# Side-chain replacements in a minibinder against a Saprospiraceae protein

The target is an endonuclease domain-containing protein from Saprospiraceae.

Target sequence: MSTSMHYGAKKSTFLFALQLRKNLTPAEKFLWEFLRRHLMKYRFKCQHPTWIYVVDFYCHPLKFVIEVDGSIHLLKEIHENDVDRETNLKSFGLNILRFTNDEVLHDSLKVIQKIEQKIEELSTAVNFKSKTKSPL

Starting binder sequence: DNDEELIEMYANETIRLIVRIRRLEIKMEKGGASEKDEKRYRALMKELSKAEKKYIKAYKREERREKAQ

Predicted structure:
């Protein structure tokens, strides 16, 4: 089976992602407003089907996942029912950064700083593989 | 419904301030920031604190309404 940005996700996972997009938490809404602006040239997808999971935010060129813990997360646990979620996501080569709801809502500048730093770190690694000099 | 619009409005205000602050922080890290830039940075940090409080207050109001149901 060929690998895609959805890692073989089935129709039921796409339907679940649609429901999650209709019910974003305040912290998810906040981060989405930032990420959709494409300020660092990288496009993110919101509530992105990934194999049997839905990740909160995903950037395919960097294989970068951002997740925010919250009450809607319980519904993902029930639907996904998989204690090996983190291990399986990492096995796809995904780079995962997690924040709590509290961090996003009360320390938003630091959250954005960490996201931008991670994007720069990951993009530098991609450029190194192509033998591109450091962009700085 | 009005709370949802206020939450989005305050989120966008907060994000706009963060974008401006981040641009100044990067300039300051590279050694190109003027004294005017540093003064603006401090002013924007004060505005960010205000915007975050508005967002949190709107979020807590919505949270209380959800618990009352």
């Amino acid at each position: 089976m060929s690998t895609s940005m959805h890692y073989g996700a089935k129709k039921s996972t796409f339907l679940f992602a649609l429901q999650l997009r209709k019910n974003l938490t305040p912290a998810e809404k906040f981060l989405w407003e930032f990420l959709r602006r494409h300020l660092m040239k990288y496009r993110f997808k919101c509530q992105h089907p990934t194999w049997i999971y839905v990740v909160d935010f995903y950037c395919h060129p960097l294989k970068f996942v951002i997740e925010v813990d919250g009450s809607i997360h319980l519904l993902k646990e029930i639907h996904e029912n998989d204690v090996d979620r983190e291990t399986n996501l990492k096995s796809f080569g995904l780079n995962i950064l997690r924040f709590t709801n509290d961090e996003v809502l009360h320390d938003s500048l630091k959250v954005i700083q960490k996201i931008e730093q991670k994007i720069e770190e990951l993009s530098t690694a991609v450029n190194f593989k192509s033998k591109t000099k450091s962009p700085l | 419904d009005n709370d949802e619009e206020l939450i989005e409005m305050y989120a966008n205000e907060t994000i706009r301030l963060i974008v401006r602050i981040r641009r100044l922080e990067i300039k300051m890290e590279k050694g190109g920031a003027s004294e005017k830039d540093e003064k603006r940075y401090r002013a924007l940090m004060k505005e960010l604190s205000k915007a975050e409080k508005k967002y949190i207050k709107a979020y807590k109001r919505e949270e209380r309404r959800e618990k009352a149901q």

Every structure and outcome here comes from computation, and no affinity has been measured.

1. What does Y59F do to the starting design? Prediction: it greatly stabilizes the modelled complex. On the binder's second helix, Y59 rests against target P26 and L105, whereas F59 keeps P26 and meets target K29 in place of L105. The replacement removes only a hydroxyl, so a plausible reading is that this spot prefers a wholly nonpolar ring, which costs less to withdraw from water. This candidate becomes the working design.

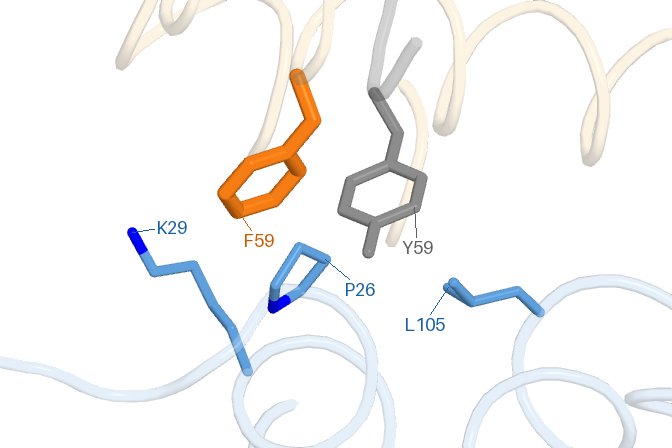
Y59F is shown with the old side chain in gray, the new one in orange, and target P26, K29 and L105 in blue. Here and below, any dashes link polar atoms that lie close in one sampled model; the discussion ignores those that don't recur across predictions.

2. How does the working design respond to I56R? Prediction: the replacement is expected to hurt badly. I56, on the second helix, lies against target L105 and H106, and with arginine there the binder has no reliably predicted placement. A long, charged side chain probably makes a poor substitute for a compact hydrophobic one beside the target's leucine. I56 stays.

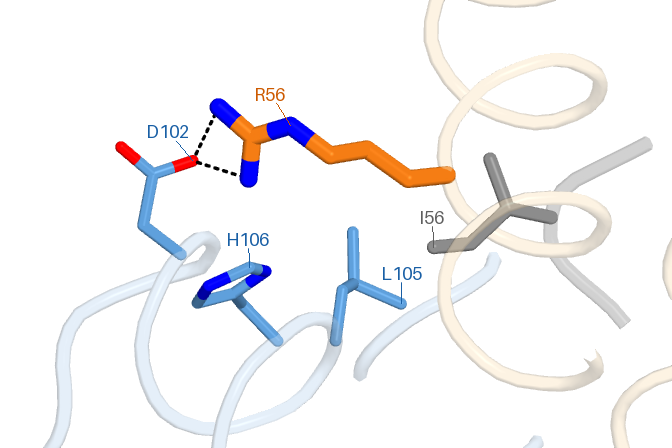
I56R is shown with target D102, L105 and H106.

3. What follows from E52M? Prediction: this candidate is far inferior by the score. From the second helix, E52 hydrogen-bonds to both the backbone and the side chain of target S108. Methionine has no carboxylate to reproduce that arrangement, and the modelled binder no longer settles convincingly on the target. These polar bonds may help fix the helix in position, and the working design keeps E52.

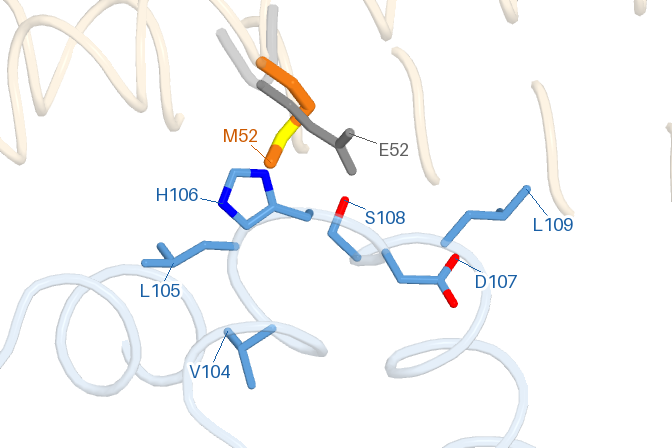
E52M is shown laid onto the earlier design's pose, with target residues V104 through L109.

4. What is the effect of E25K? Prediction: it is tolerated, leaving the score about the same. E25, on the first helix, hydrogen-bonds to target Q113, while lysine finds no lasting partner. Binder R22 trades packing against target L109 and Q113 for packing against E116, binder L48 leaves target L109, and binder I7 reaches target K29. The bond to Q113 appears dispensable, but with no gain the replacement is not carried forward.

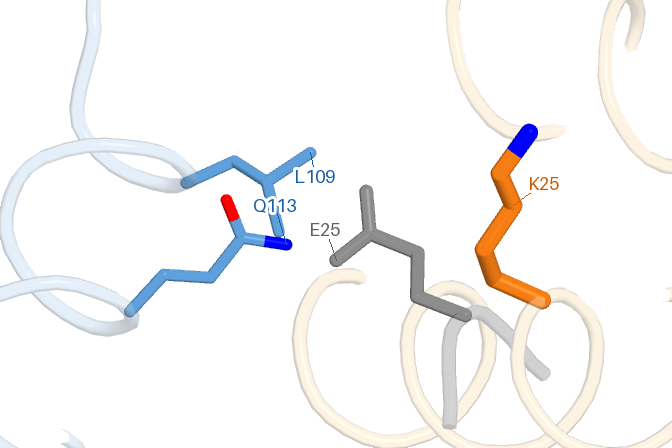
E25K is shown with target L109 and Q113.

5. How does R16K fare? Prediction: it destabilizes the modelled complex. R16, on the first helix, only grazes target R37, and the shorter lysine makes no consistent contact with the target. Both side chains are positive, and the loss of so marginal a contact does not readily explain the result. R16 is retained.

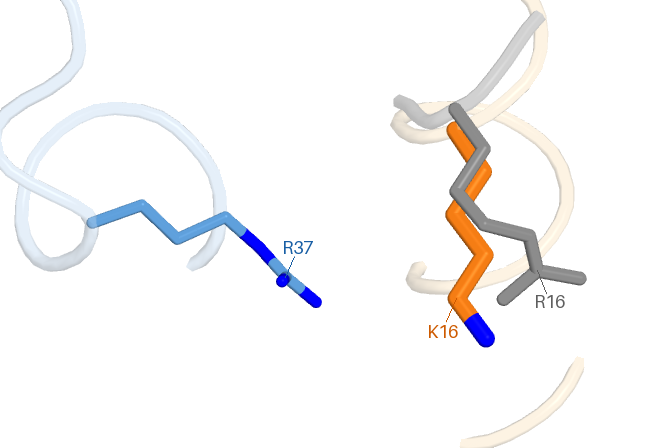
R16K is shown with target R37.

6. What happens with E25L? Prediction: the replacement is severely damaging. Leucine gives up the first helix's hydrogen bond to target Q113 without gaining a regular partner, and binder L48 loses its hold on target L109. Yet the tolerated E25K suffers those same losses, so they cannot account for the difference. Leucine may be ill suited to a partly exposed position, though that is conjecture. The working design is unchanged.

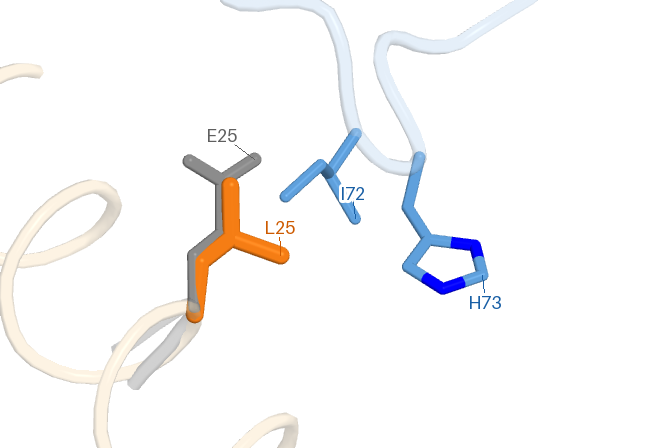
E25L is shown with the old binder laid onto the new pose, alongside target I72 and H73.

7. What does A11L do? Prediction: it is expected to help. The small A11, on the first helix, touches only target E33, whereas leucine extends to K29 and F30 as well. It probably fills spare room beside the target's aromatic ring. Elsewhere, binder E8 is no longer close to the like-charged target E33, which may also contribute. Binder I18 gains target F30 while losing L109, and binder I15 parts from target R37. A11L joins Y59F in the working design.

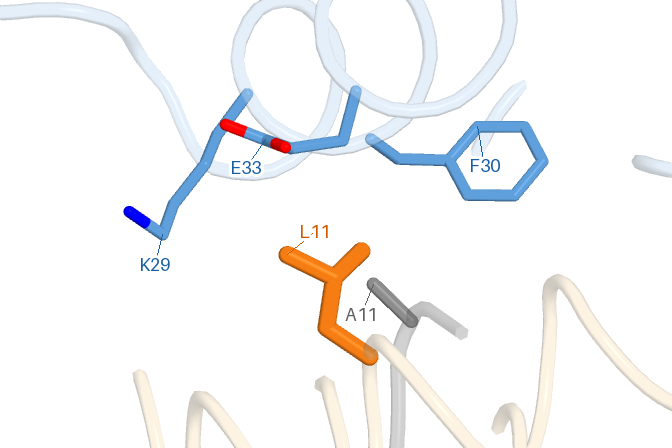
A11L is shown with target K29, F30 and E33.

8. What comes of I21G? Prediction: this candidate is superior by the score. I21, on the first helix, presses against target L109, which glycine hardly reaches. However, binder I18 and E25 now pack against L109, and binder R22 against target I112. E25 loses its hydrogen bond to target Q113, and binder I56 its contact with target H106. Glycine usually weakens a helix, but here removing bulk may let neighboring side chains settle closer to the target. The working design becomes A11L/I21G/Y59F.

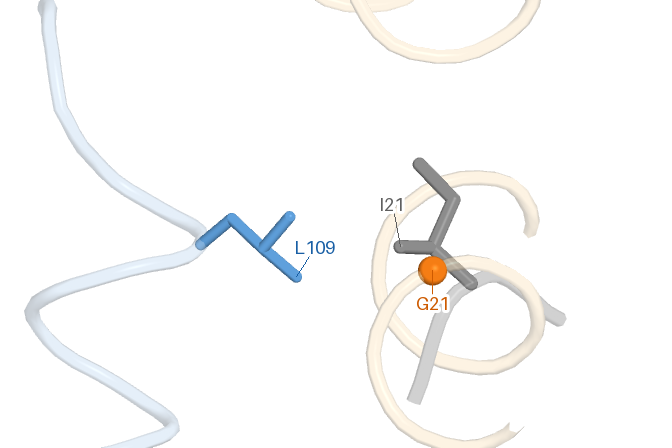
I21G is shown with target L109.

9. How does M45L compare with the working design? Prediction: it is expected neither to help nor to hurt. M45, on the second helix, lies against target L109, and the shorter, branched leucine only brushes it. Close packing from this position seems not to be essential, perhaps because other binder residues also surround L109. M45 stays.

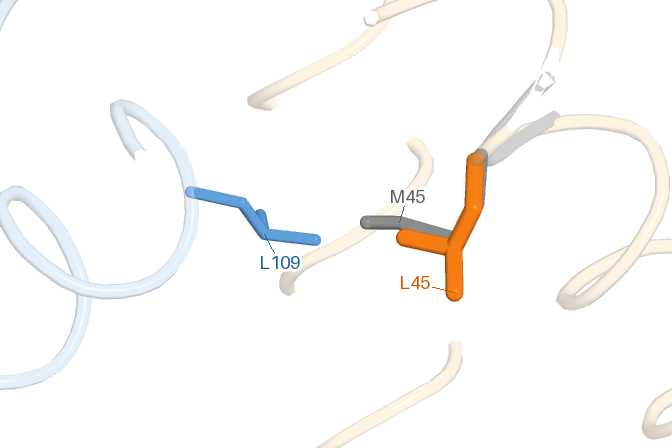
M45L is shown with target L109.

10. What is the result of I56V? Prediction: the replacement is tolerated, with no real change. Valine keeps isoleucine's contact with target L105, and binder E52, a turn away on the second helix, now touches L105 too. Set beside I56R, this suggests that hydrophobic character matters more here than the extra carbon. The working design keeps I56.

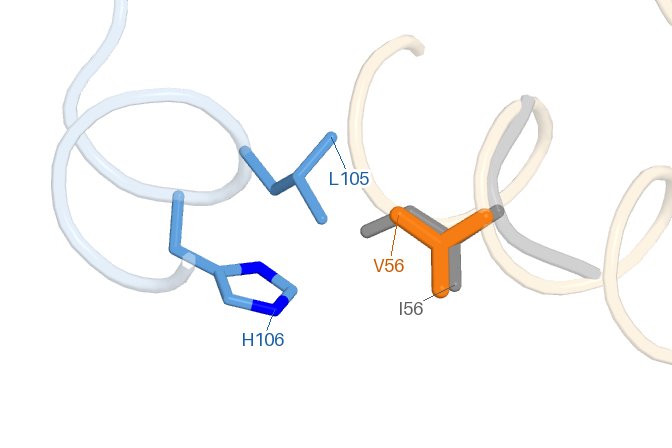
I56V is shown with target L105 and H106.

11. Where does I18V lead? Prediction: the candidate is about level with the working design by the score. I18, on the first helix, sits among target F30, F34, S108, L109 and I112, and valine reaches all of them. Binder I15 loses target F34 and binder Y55 loses target F30, at no evident cost. This largely nonpolar patch seems to accept either branched side chain. The replacement is not adopted.

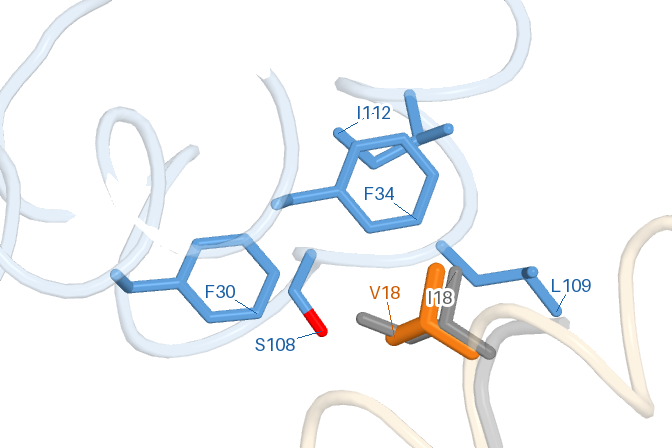
I18V is shown with target F30, F34, S108, L109 and I112.

12. What happens with L48Q? Prediction: it strongly destabilizes the modelled complex. L48, on the second helix, makes only glancing contact with target S108 and L109, yet with glutamine the binder's position becomes uncertain. Such light contacts do not explain so large an effect. Leucine may support the packing between the binder's own helices, or a polar amide may be unwelcome near L109. L48 remains.

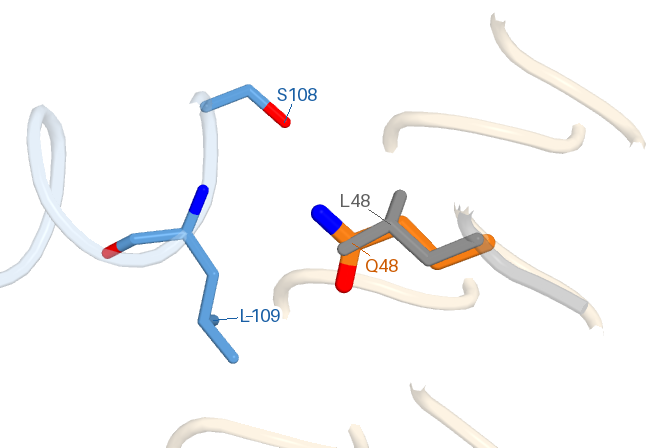
L48Q is shown laid onto the earlier design's pose, with target S108 and L109.

13. How does L11P fare? Prediction: it is expected to hurt severely. L11 lies across target K29, F30 and E33, and the proline candidate yields no dependable bound arrangement. Proline lacks the backbone amide hydrogen that a helix uses for bonding, so it probably distorts the first helix as well as removing leucine's packing. The working design keeps L11.

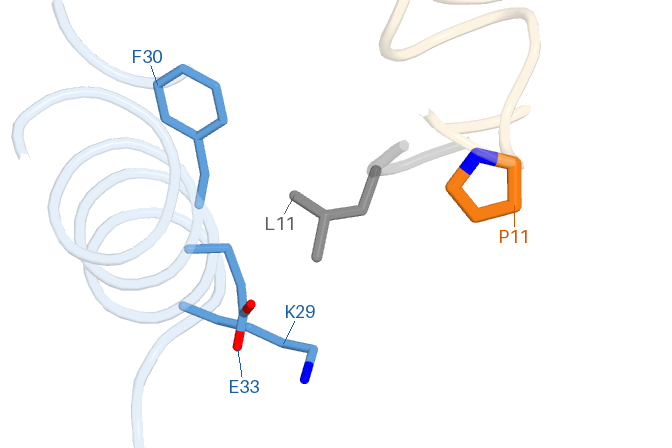
L11P is shown laid onto the earlier design's pose, with target K29, F30 and E33.

14. What is the effect of L48Y? Prediction: the replacement is highly damaging. Where leucine skims target S108 and L109, tyrosine hydrogen-bonds to S108. Other contacts shift as well: binder I15 loses target H38, binder V19 takes over from I18 against target F34, and binder E52 moves from target H106 to L105. The large ring may disturb the fit more than its hydrogen bond repays. Together with L48Q, this points to a need for a medium-sized, nonpolar side chain, and L48 stays.

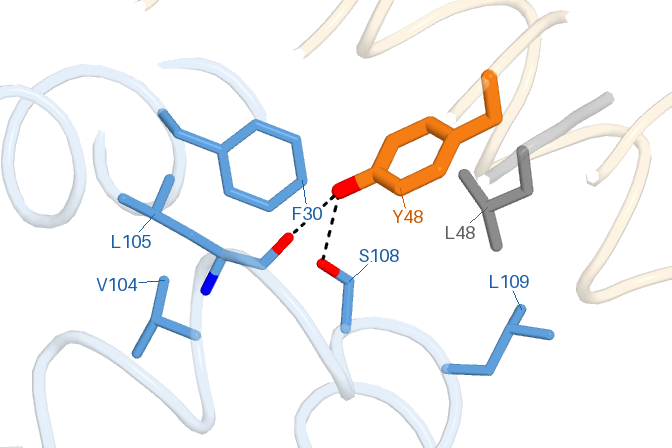
L48Y is shown with target F30, V104, L105, S108 and L109.

15. What does R22Q do? Prediction: by the score, this candidate is far inferior. R22, on the first helix, stretches along target L109, I112, Q113 and E116 and forms a salt bridge with E116. Glutamine offers only a hydrogen bond to E116. Binder E25 regains its bond to target Q113, but E25 and binder Y41 both leave target L109, and binder V19 leaves target H38. Arginine's length and charge probably both count, although this candidate cannot separate them. R22 is retained.

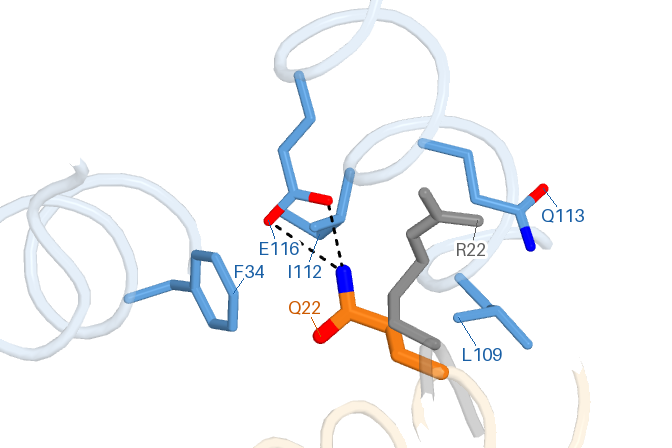
R22Q is shown with target F34, L109, I112, Q113 and E116.

16. What follows from E25R? Prediction: it greatly destabilizes the modelled complex. In the working design E25 rests on target L109, whereas arginine lies against target Q113 and hydrogen-bonds to it. Meanwhile binder I15 and V19 lose target H38, and binder R22 loses target I112. Positive charge alone is a doubtful explanation, since E25K is tolerated, albeit in an earlier design. The bulkier arginine may instead nudge the first helix out of place. E25 stays.

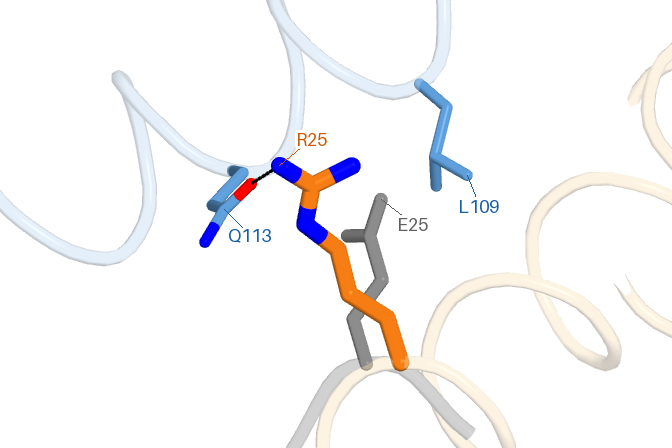
E25R is shown with target L109 and Q113.

The best design overall is A11L/I21G/Y59F. It is far superior to the starting design by the score, and its interface is predicted with confidence.

Final binder sequence: DNDEELIEMYLNETIRLIVRGRRLEIKMEKGGASEKDEKRYRALMKELSKAEKKYIKAFKREERREKAQ

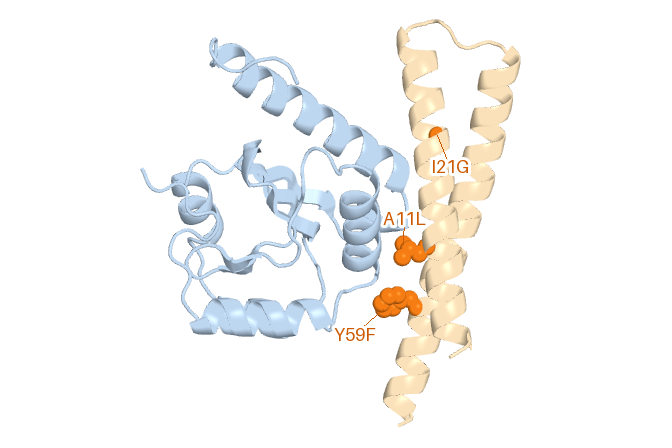
The whole final complex is shown with the target in pale blue, the binder in pale orange, and the replacements A11L/I21G/Y59F as orange spheres.

The predictions favor a binder that covers the target's nonpolar surface around F30, F34, L109 and I112 with hydrophobic side chains. On the binder's first helix, L11, T14, I15 and I18 supply much of this packing. Leucine does better than alanine at position 11, either isoleucine or valine serves at 18, and glycine outperforms isoleucine at 21, perhaps by making room. On the second helix, the predictions favor leucine at 48, a branched hydrophobic residue at 56 against target L105, and phenylalanine over tyrosine at 59 against target P26. Position 45 accepts methionine or leucine.

Among polar contacts, they favor binder R22 paired with target E116 and binder E52 bonded to target S108. Binder N12 and Y55 also make modelled hydrogen bonds, to target R37 and the backbone of target P26 respectively, though neither is tested by replacement.

The changes to avoid, by these predictions, are proline at binder position 11, lysine at 16, glutamine at 22, leucine or arginine at 25, glutamine or tyrosine at 48, methionine at 52 and arginine at 56. A new hydrogen bond is not enough to recommend a replacement, as this target appears to reward side chains that preserve the fit of their neighbors.